A tryptophan on a helix, with a tyrosine and a valine nearby, gives this DUF3775 domain-containing protein a hydrophobic patch bordered by polar and acidic residues. The binder is a nanobody.

Target sequence: MLDISTYKIAQIILMARELDRAEGELRGFLENLTEEEAVSLVAVMWIGRDTFGPDELEDAKQTAREEASSPTADYLLGTPHLSDHLENGLDALGLSASDDEDDLVRGG

Starting nanobody: QLQLVESGGGLVQAGGSMRLSCAASRNIRLYEMGWHRQAPGKQRELVAKIGRGHAKYADSVKGRFTISRDNTKNTVYLQMNSLKVEDTAVYYCAARFLWGDGLYWGQGTQVTVSS

Computed backbone of the complex, before any changes:
């Protein structure tokens, strides 16, 4: 089960594409996530990066929960292609942030 | 700090099989492991990678190559079947710590497929 909304993931994707402007905003957003939201987010990224398969979501979440060696914000902000990994991870899980991203850009 | 040593390379005829091994100097449980290759005059390319049990392959090797890992022996394998001349390359073992961003590389092992 994914413990972070696709709307929050869409917000993160948009900020990650604009890091020259949005890095501080993204860091603050990531730092305010609950533990289970952060775990789910890392798991989605790992699935999008093909480190875990989409049928391994709960294993990925448990691995992120148990094995974090730095704050989630530091890890994710240092991850190349973060926005692409998150979108690919949602796609692999049968989810999408595209409508949420459009809403955020147009009127959100 | 993590050291990777490949073995098992050599000369093989087209259509043949070969198994590469990669021994790691420490526990690899929390590493994504992989094999890359570099043919003469070409850029290094991903061949296969494996996380906890999920494996991903380059299109050119799907169905012919199998990556596997044995965490109790800190070893990763690449079983290569139905080898083609174009599989000739130096093969490199690679590791990425799950909570990190860099790759550790072995020194490589030559695989030469003759026709």
């Amino acid at each position: 089960m994914l413990d972070i909304s696709t709307y929050k993931i869409a917000q993160i994707i948009l900020m990650a594409r604009e890091l020259d402007r949005a890095e501080g905003e993204l860091r603050g957003f990531l730092e305010n996530l609950t533990e289970e939201e952060a775990v789910s987010l890392v798991a989605v990224m790992w699935i999008g990066r093909d480190t875990f398969g989409p049928d391994e979501l709960e294993d990925a979440k448990q691995t992120a929960r148990e094995e974090a060696s730095s704050p989630t914000a530091d890890y994710l902000l240092g991850t190349p292609h973060l926005s692409d990994h998150l979108e690919n991870g949602l796609d692999a899980l049968g989810l999408s942030a595209s409508d949420d991203e459009d809403d955020l850009v147009r009127g959100g | 700090q993590l050291q990777l040593v490949e073995s098992g390379g050599g000369l093989v005829q087209a259509g043949g099989s070969m198994r590469l091994s990669c021994a790691a100097s420490r526990n690899i449980r929390l590493y994504e492991m992989g094999w890359h290759r570099q043919a003469p005059g070409k850029q290094r390319e991903l061949v296969a990678k494996i996380g906890r049990g999920h494996a991903k392959y380059a299109d050119s090797v799907k169905g012919r190559f199998t990556i596997s890992r044995d965490n109790t022996k800190n070893t990763v394998y690449l079983q290569m079947n139905s080898l083609k001349v174009e599989d000739t390359a130096v093969y490199y073992c690679a590791a990425r710590f799950l909570w990190g961003d860099g790759l550790y590389w072995g020194q490589g092992t030559q695989v030469t497929v003759s026709s």

Every structure and outcome here is a computer prediction, not a measurement. Numbering is sequential along each chain, and residues are the binder's unless marked as the target's.

At the start, Trp99 in the CDR3 loop lies against target Trp46, Val42 and Tyr75. CDR2 meets the target loop around Asp50, and CDR1 reaches target Thr51 and Glu67. Each round mutates the working design, the best so far, and is compared with it.

## Round 1

What happens with Glu32 to Ala and Gly51 to His? Predicted affinity falls. Glu32 in CDR1 hydrogen-bonds to target Thr51, which Gly51 in CDR2 only grazes. Alanine cannot make that bond, a possible cause, though the variant cannot be placed reliably.

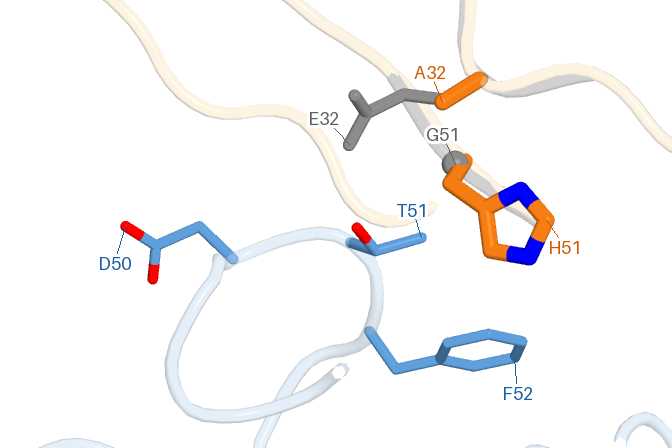
Gly51 to His and Glu32 to Ala, overlaid on the earlier pose near target Asp50, Thr51 and Phe52, with old side chains gray, new ones orange and target residues blue. In every panel, a dashed line is a polar contact in that particular model; the discussion ignores those that don't recur across predictions.

## Round 2

How do Lys49 to His and Leu98 to Trp fare? They lower predicted affinity. Lys49 in CDR2 hydrogen-bonds to the backbone of target Arg49, and the backbone of Leu98 in CDR3 to target Tyr75. Histidine may be too short or tryptophan too bulky, but their placement is uncertain.

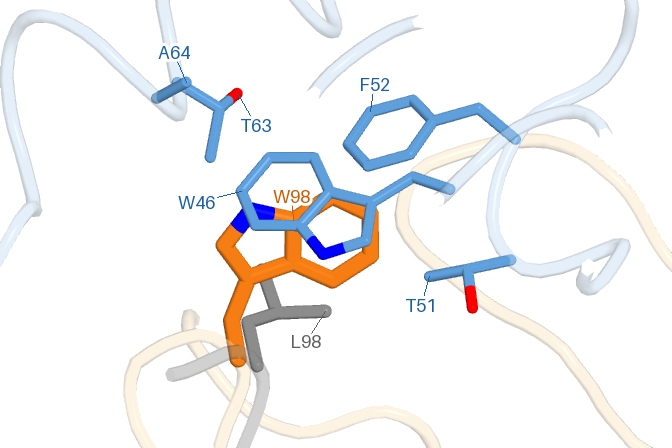
Leu98 to Trp, overlaid on the earlier pose near target Trp46, Phe52 and Thr63.

## Round 3

What about His54 to Met with Phe97 to Thr? Predicted affinity drops. His54 in CDR2 rests against target Asp50, Phe52 and Gly53, while Phe97 in CDR3 skims target Ser69. Losing either ring could matter, and no dependable pose shows the new contacts.

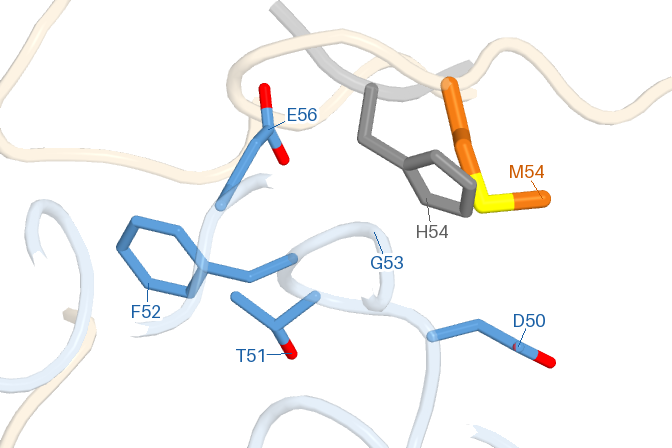
His54 to Met beside target Asp50, Phe52 and Gly53.

## Round 4

Where do His54 to Leu and Trp99 to Ser lead? To a large fall in predicted affinity. Trp99 covers the hydrophobic patch and hydrogen-bonds to target Ser70. The new arrangement is unclear, but serine is too small to cover that surface, which may compound the loss of the ring at 54.

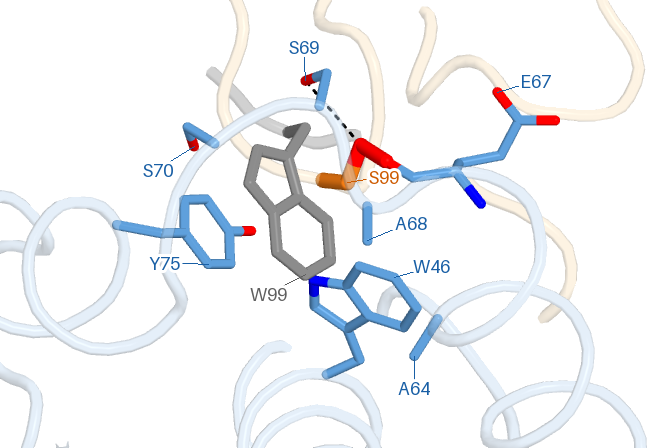
Trp99 to Ser among target Trp46, Ser70 and Tyr75.

## Round 5

What comes of His54 to Tyr and Asp101 to Asn? Predicted affinity rises, and both mutations enter the working design. Tyr54 keeps histidine's contacts and also reaches target Pro54. In CDR3, Asp101 only brushes target Gly78, whereas Asn101 hydrogen-bonds to that residue's backbone and to target Thr79, and rests against target Thr79 and Pro80. The larger ring may help, as may an amide that can donate hydrogen bonds where aspartate cannot.

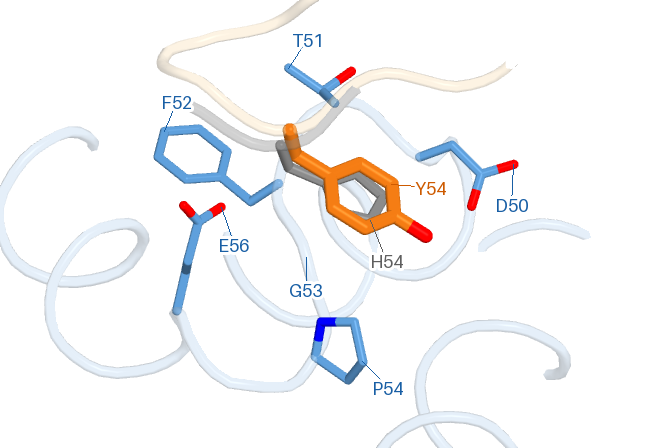
His54 to Tyr beside target Asp50, Phe52, Gly53 and Pro54.

## Round 6

How do Gly51 to Phe and Leu98 to Val fare? Predicted affinity rises sharply, and the working design takes both. Phe51 lies against target Thr51 and Phe52, where glycine offers almost nothing. Val98 gives up leucine's contact with target Phe52 and settles against target Trp46, Thr63 and Glu67. Its backbone keeps the bond to target Tyr75 and adds one to target Trp46.

Elsewhere, Arg52 leaves target Phe52, while Trp99 gains contact with target Glu67 and loses its bond to the backbone of target Ser70. The mutations may cooperate, the new ring covering target Phe52 as the smaller valine fits closer to the helices.

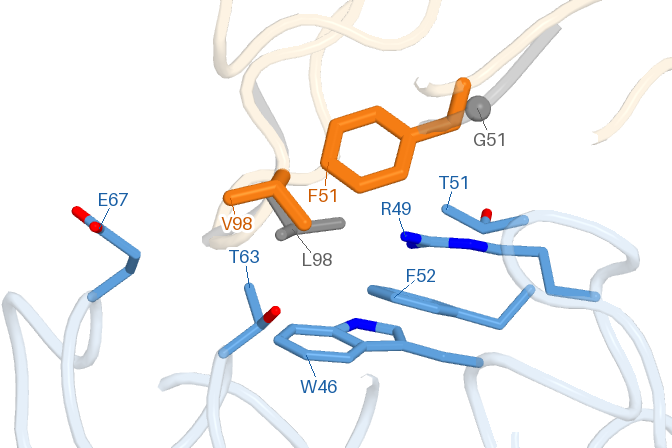
Leu98 to Val and Gly51 to Phe with target Trp46, Thr51, Phe52, Thr63 and Glu67.

## Round 7

What follows Arg52 to Ile and Tyr54 to Arg? A steep fall in predicted affinity. Arg52 in CDR2 hydrogen-bonds to target Thr63, but isoleucine finds no lasting partner. Arg54 forms a salt bridge with target Asp50 yet loses target Pro54. The new charge pair apparently cannot offset the losses.

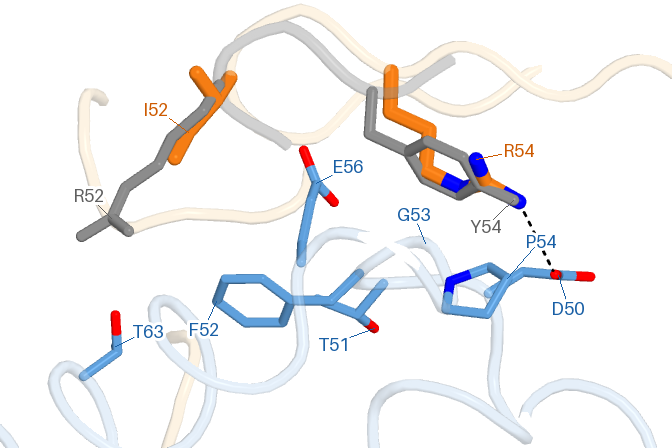
Tyr54 to Arg and Arg52 to Ile near target Asp50, Pro54 and Thr63.

## Round 8

What about Arg52 to Leu with Gly100 to Pro? Predicted affinity falls a long way, and the pose is uncertain. Leucine cannot replace arginine's bond to target Thr63. Gly100 hardly meets target Arg49 and Tyr75, but proline could restrict the shape of CDR3.

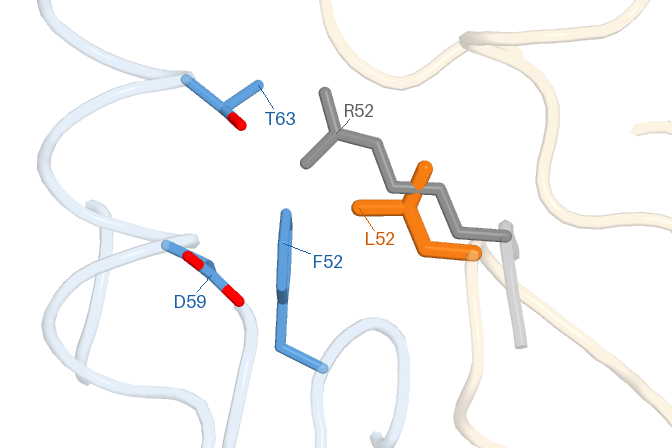
Arg52 to Leu near target Phe52, Asp59 and Thr63.

## Round 9

What happens with Leu30 to Tyr and Tyr54 to His? Predicted affinity drops sharply. Tyr30 in CDR1 keeps leucine's contact with target Glu67 and adds a hydrogen bond to it. His54 bonds to the backbone of target Gly53 but loses target Asp50 and Pro54, while the Val98 backbone gains a bond to target Arg49. Lost packing may outweigh the added bonds, though the contacts hardly explain so large a fall.

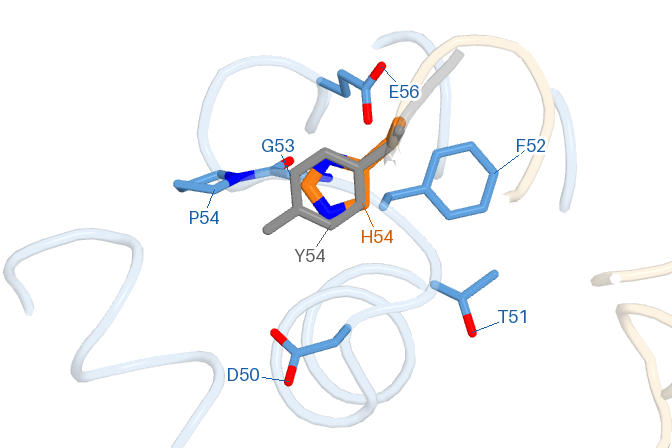
Tyr54 to His beside target Asp50, Gly53 and Pro54.

## Round 10

How do Phe51 to Asn and Arg52 to Trp fare? They greatly lower predicted affinity, leaving no trustworthy pose. Asparagine lacks the ring that covers target Thr51 and Phe52, and rigid tryptophan may not reproduce arginine's bond to target Thr63.

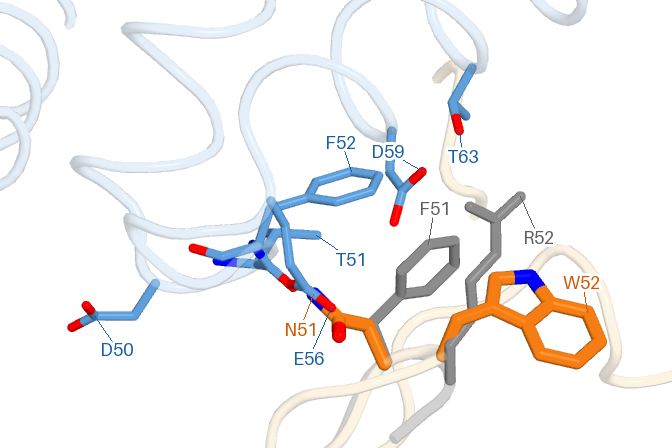
Arg52 to Trp and Phe51 to Asn, overlaid on the earlier pose near target Thr51, Phe52 and Thr63.

## Round 11

What comes of Phe51 to Val and Asn101 to Tyr? Predicted affinity falls steeply. The new contacts are unknown, but valine may fall short of target Phe52. Tyrosine may not fit where Asn101 now hydrogen-bonds to target Thr79 and the backbones of target Tyr75 and Gly78.

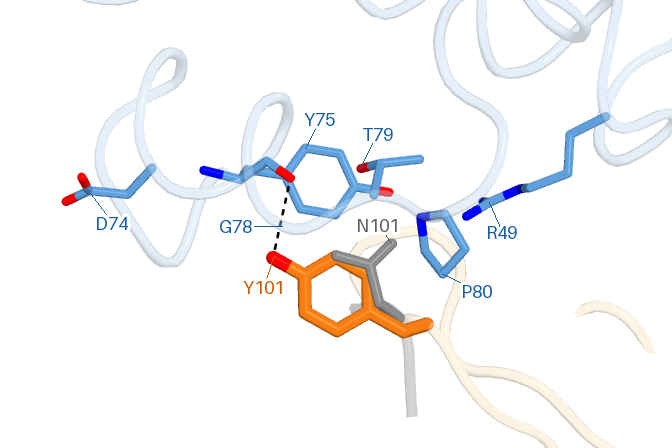
Asn101 to Tyr among target Tyr75, Gly78, Thr79 and Pro80.

## Round 12

Where do Glu32 to Tyr and Lys56 to Asn lead? Predicted affinity falls heavily, and the nanobody sits differently. Glu32's hydrogen bond to target Thr51 disappears, as does the salt bridge from Lys56 in CDR2 to target Asp50. Neither replacement holds a contact, suggesting that these polar links help orient the binder.

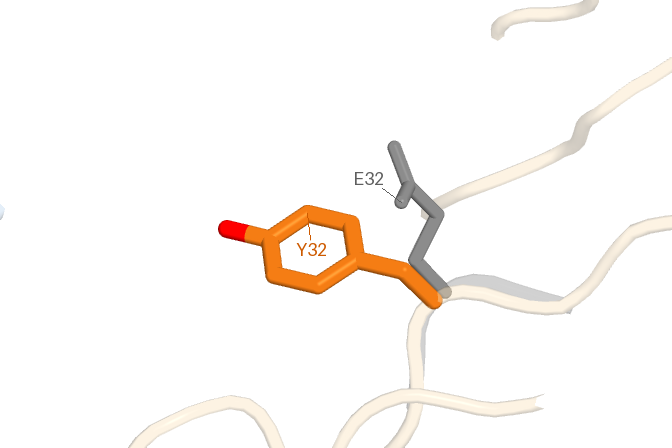
Glu32 to Tyr, with the old binder overlaid on the new pose and no target residue close enough to draw.

## Round 13

What about Trp99 to Met with Gly100 to Ser? Predicted affinity falls. Met99 keeps target Trp46, Glu67 and Tyr75 but loses target Val42, Ala64, Ala68, Ser69 and Ser70, and Val98 slips off target Glu67. Ser100, like glycine, scarcely meets the target. Methionine seems to fill the patch only partly.

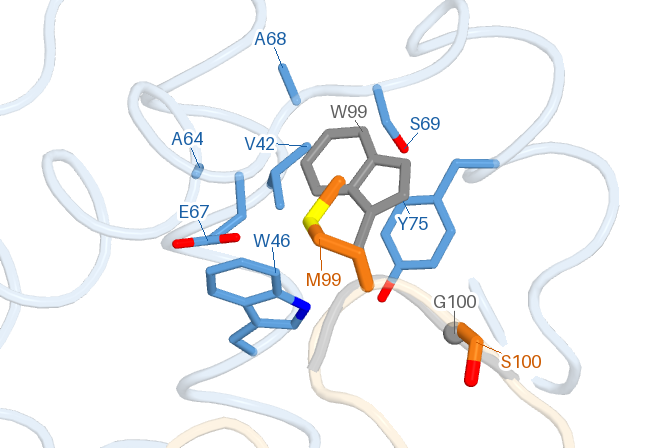
Trp99 to Met and Gly100 to Ser with target Val42, Trp46, Glu67 and Tyr75.

## Round 14

What follows Gly100 to Ile and Asn101 to Asp? A large drop in predicted affinity, with no reliable placement. Branched isoleucine may strain the loop, and aspartate cannot donate the hydrogen bonds that asparagine offers the backbones of target Tyr75 and Gly78.

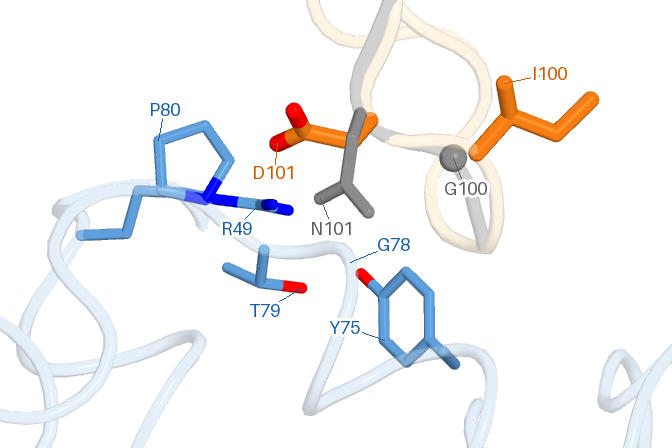
Asn101 to Asp and Gly100 to Ile near target Tyr75, Gly78 and Thr79.

## Round 15

How do Phe97 to Ser and Gly100 to Tyr fare? Predicted affinity falls sharply. Both original residues make only glancing contact and the new pose is uncertain, so contacts do not explain this. Either residue may help shape CDR3.

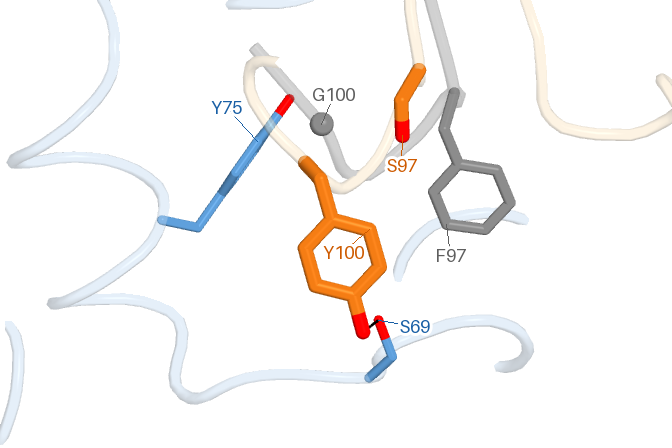
Gly100 to Tyr and Phe97 to Ser near target Ser69 and Tyr75.

## Round 16

What happens with Tyr54 to Phe and Arg96 to Tyr? Predicted affinity drops steeply. Phenylalanine removes the hydroxyl from the ring lying along the target's Asp50 loop. Arg96 in CDR3 presses against target Arg49 despite their like charges. Either feature may be useful, but the variant cannot be placed well enough to tell.

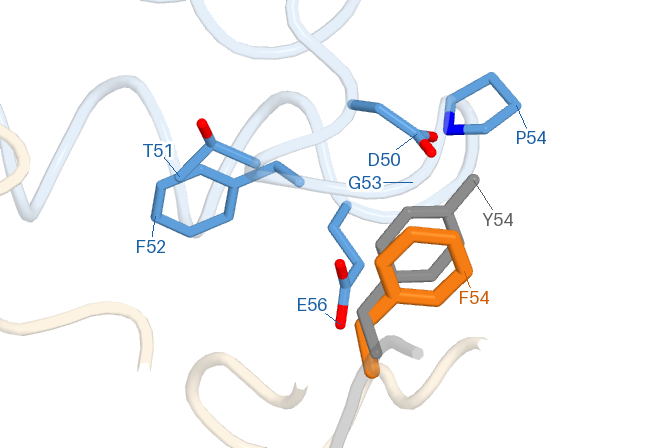
Tyr54 to Phe beside target Asp50, Phe52 and Pro54.

## What the target wants

The best design comes from round 6, with predicted affinity far above the start and a confidently modelled interface. It carries Gly51 to Phe, His54 to Tyr, Leu98 to Val and Asp101 to Asn.

Final sequence: QLQLVESGGGLVQAGGSMRLSCAASRNIRLYEMGWHRQAPGKQRELVAKIFRGYAKYADSVKGRFTISRDNTKNTVYLQMNSLKVEDTAVYYCAARFVWGNGLYWGQGTQVTVSS

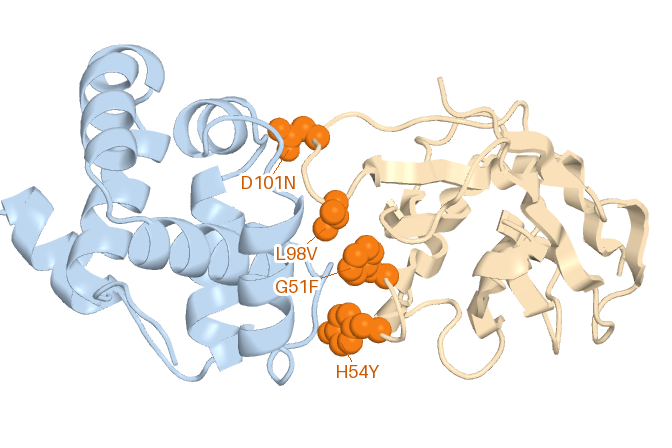
The final complex, with the target pale blue, the binder pale orange and side chains that differ from the start as orange spheres.

Because mutations come in pairs, each position's preference is an inference. In CDR3, the predictions favor tryptophan at 99 on the patch around target Trp46, compact valine at 98, and an amide at 101 bonding to target Tyr75, Gly78 and Thr79. In CDR2, they favor phenylalanine at 51 and tyrosine at 54 against the loop around target Phe52. Polar links complete the interface: Glu32 to target Thr51, Lys49 to the backbone of target Arg49, Arg52 to target Thr63, and Lys56 to target Asp50.

The predictions argue against shrinking those aromatic side chains, trading the polar links for hydrophobic residues, or placing an acid at 101. They also favor keeping Arg96, Phe97 and Gly100, even though their contacts alone make them look dispensable.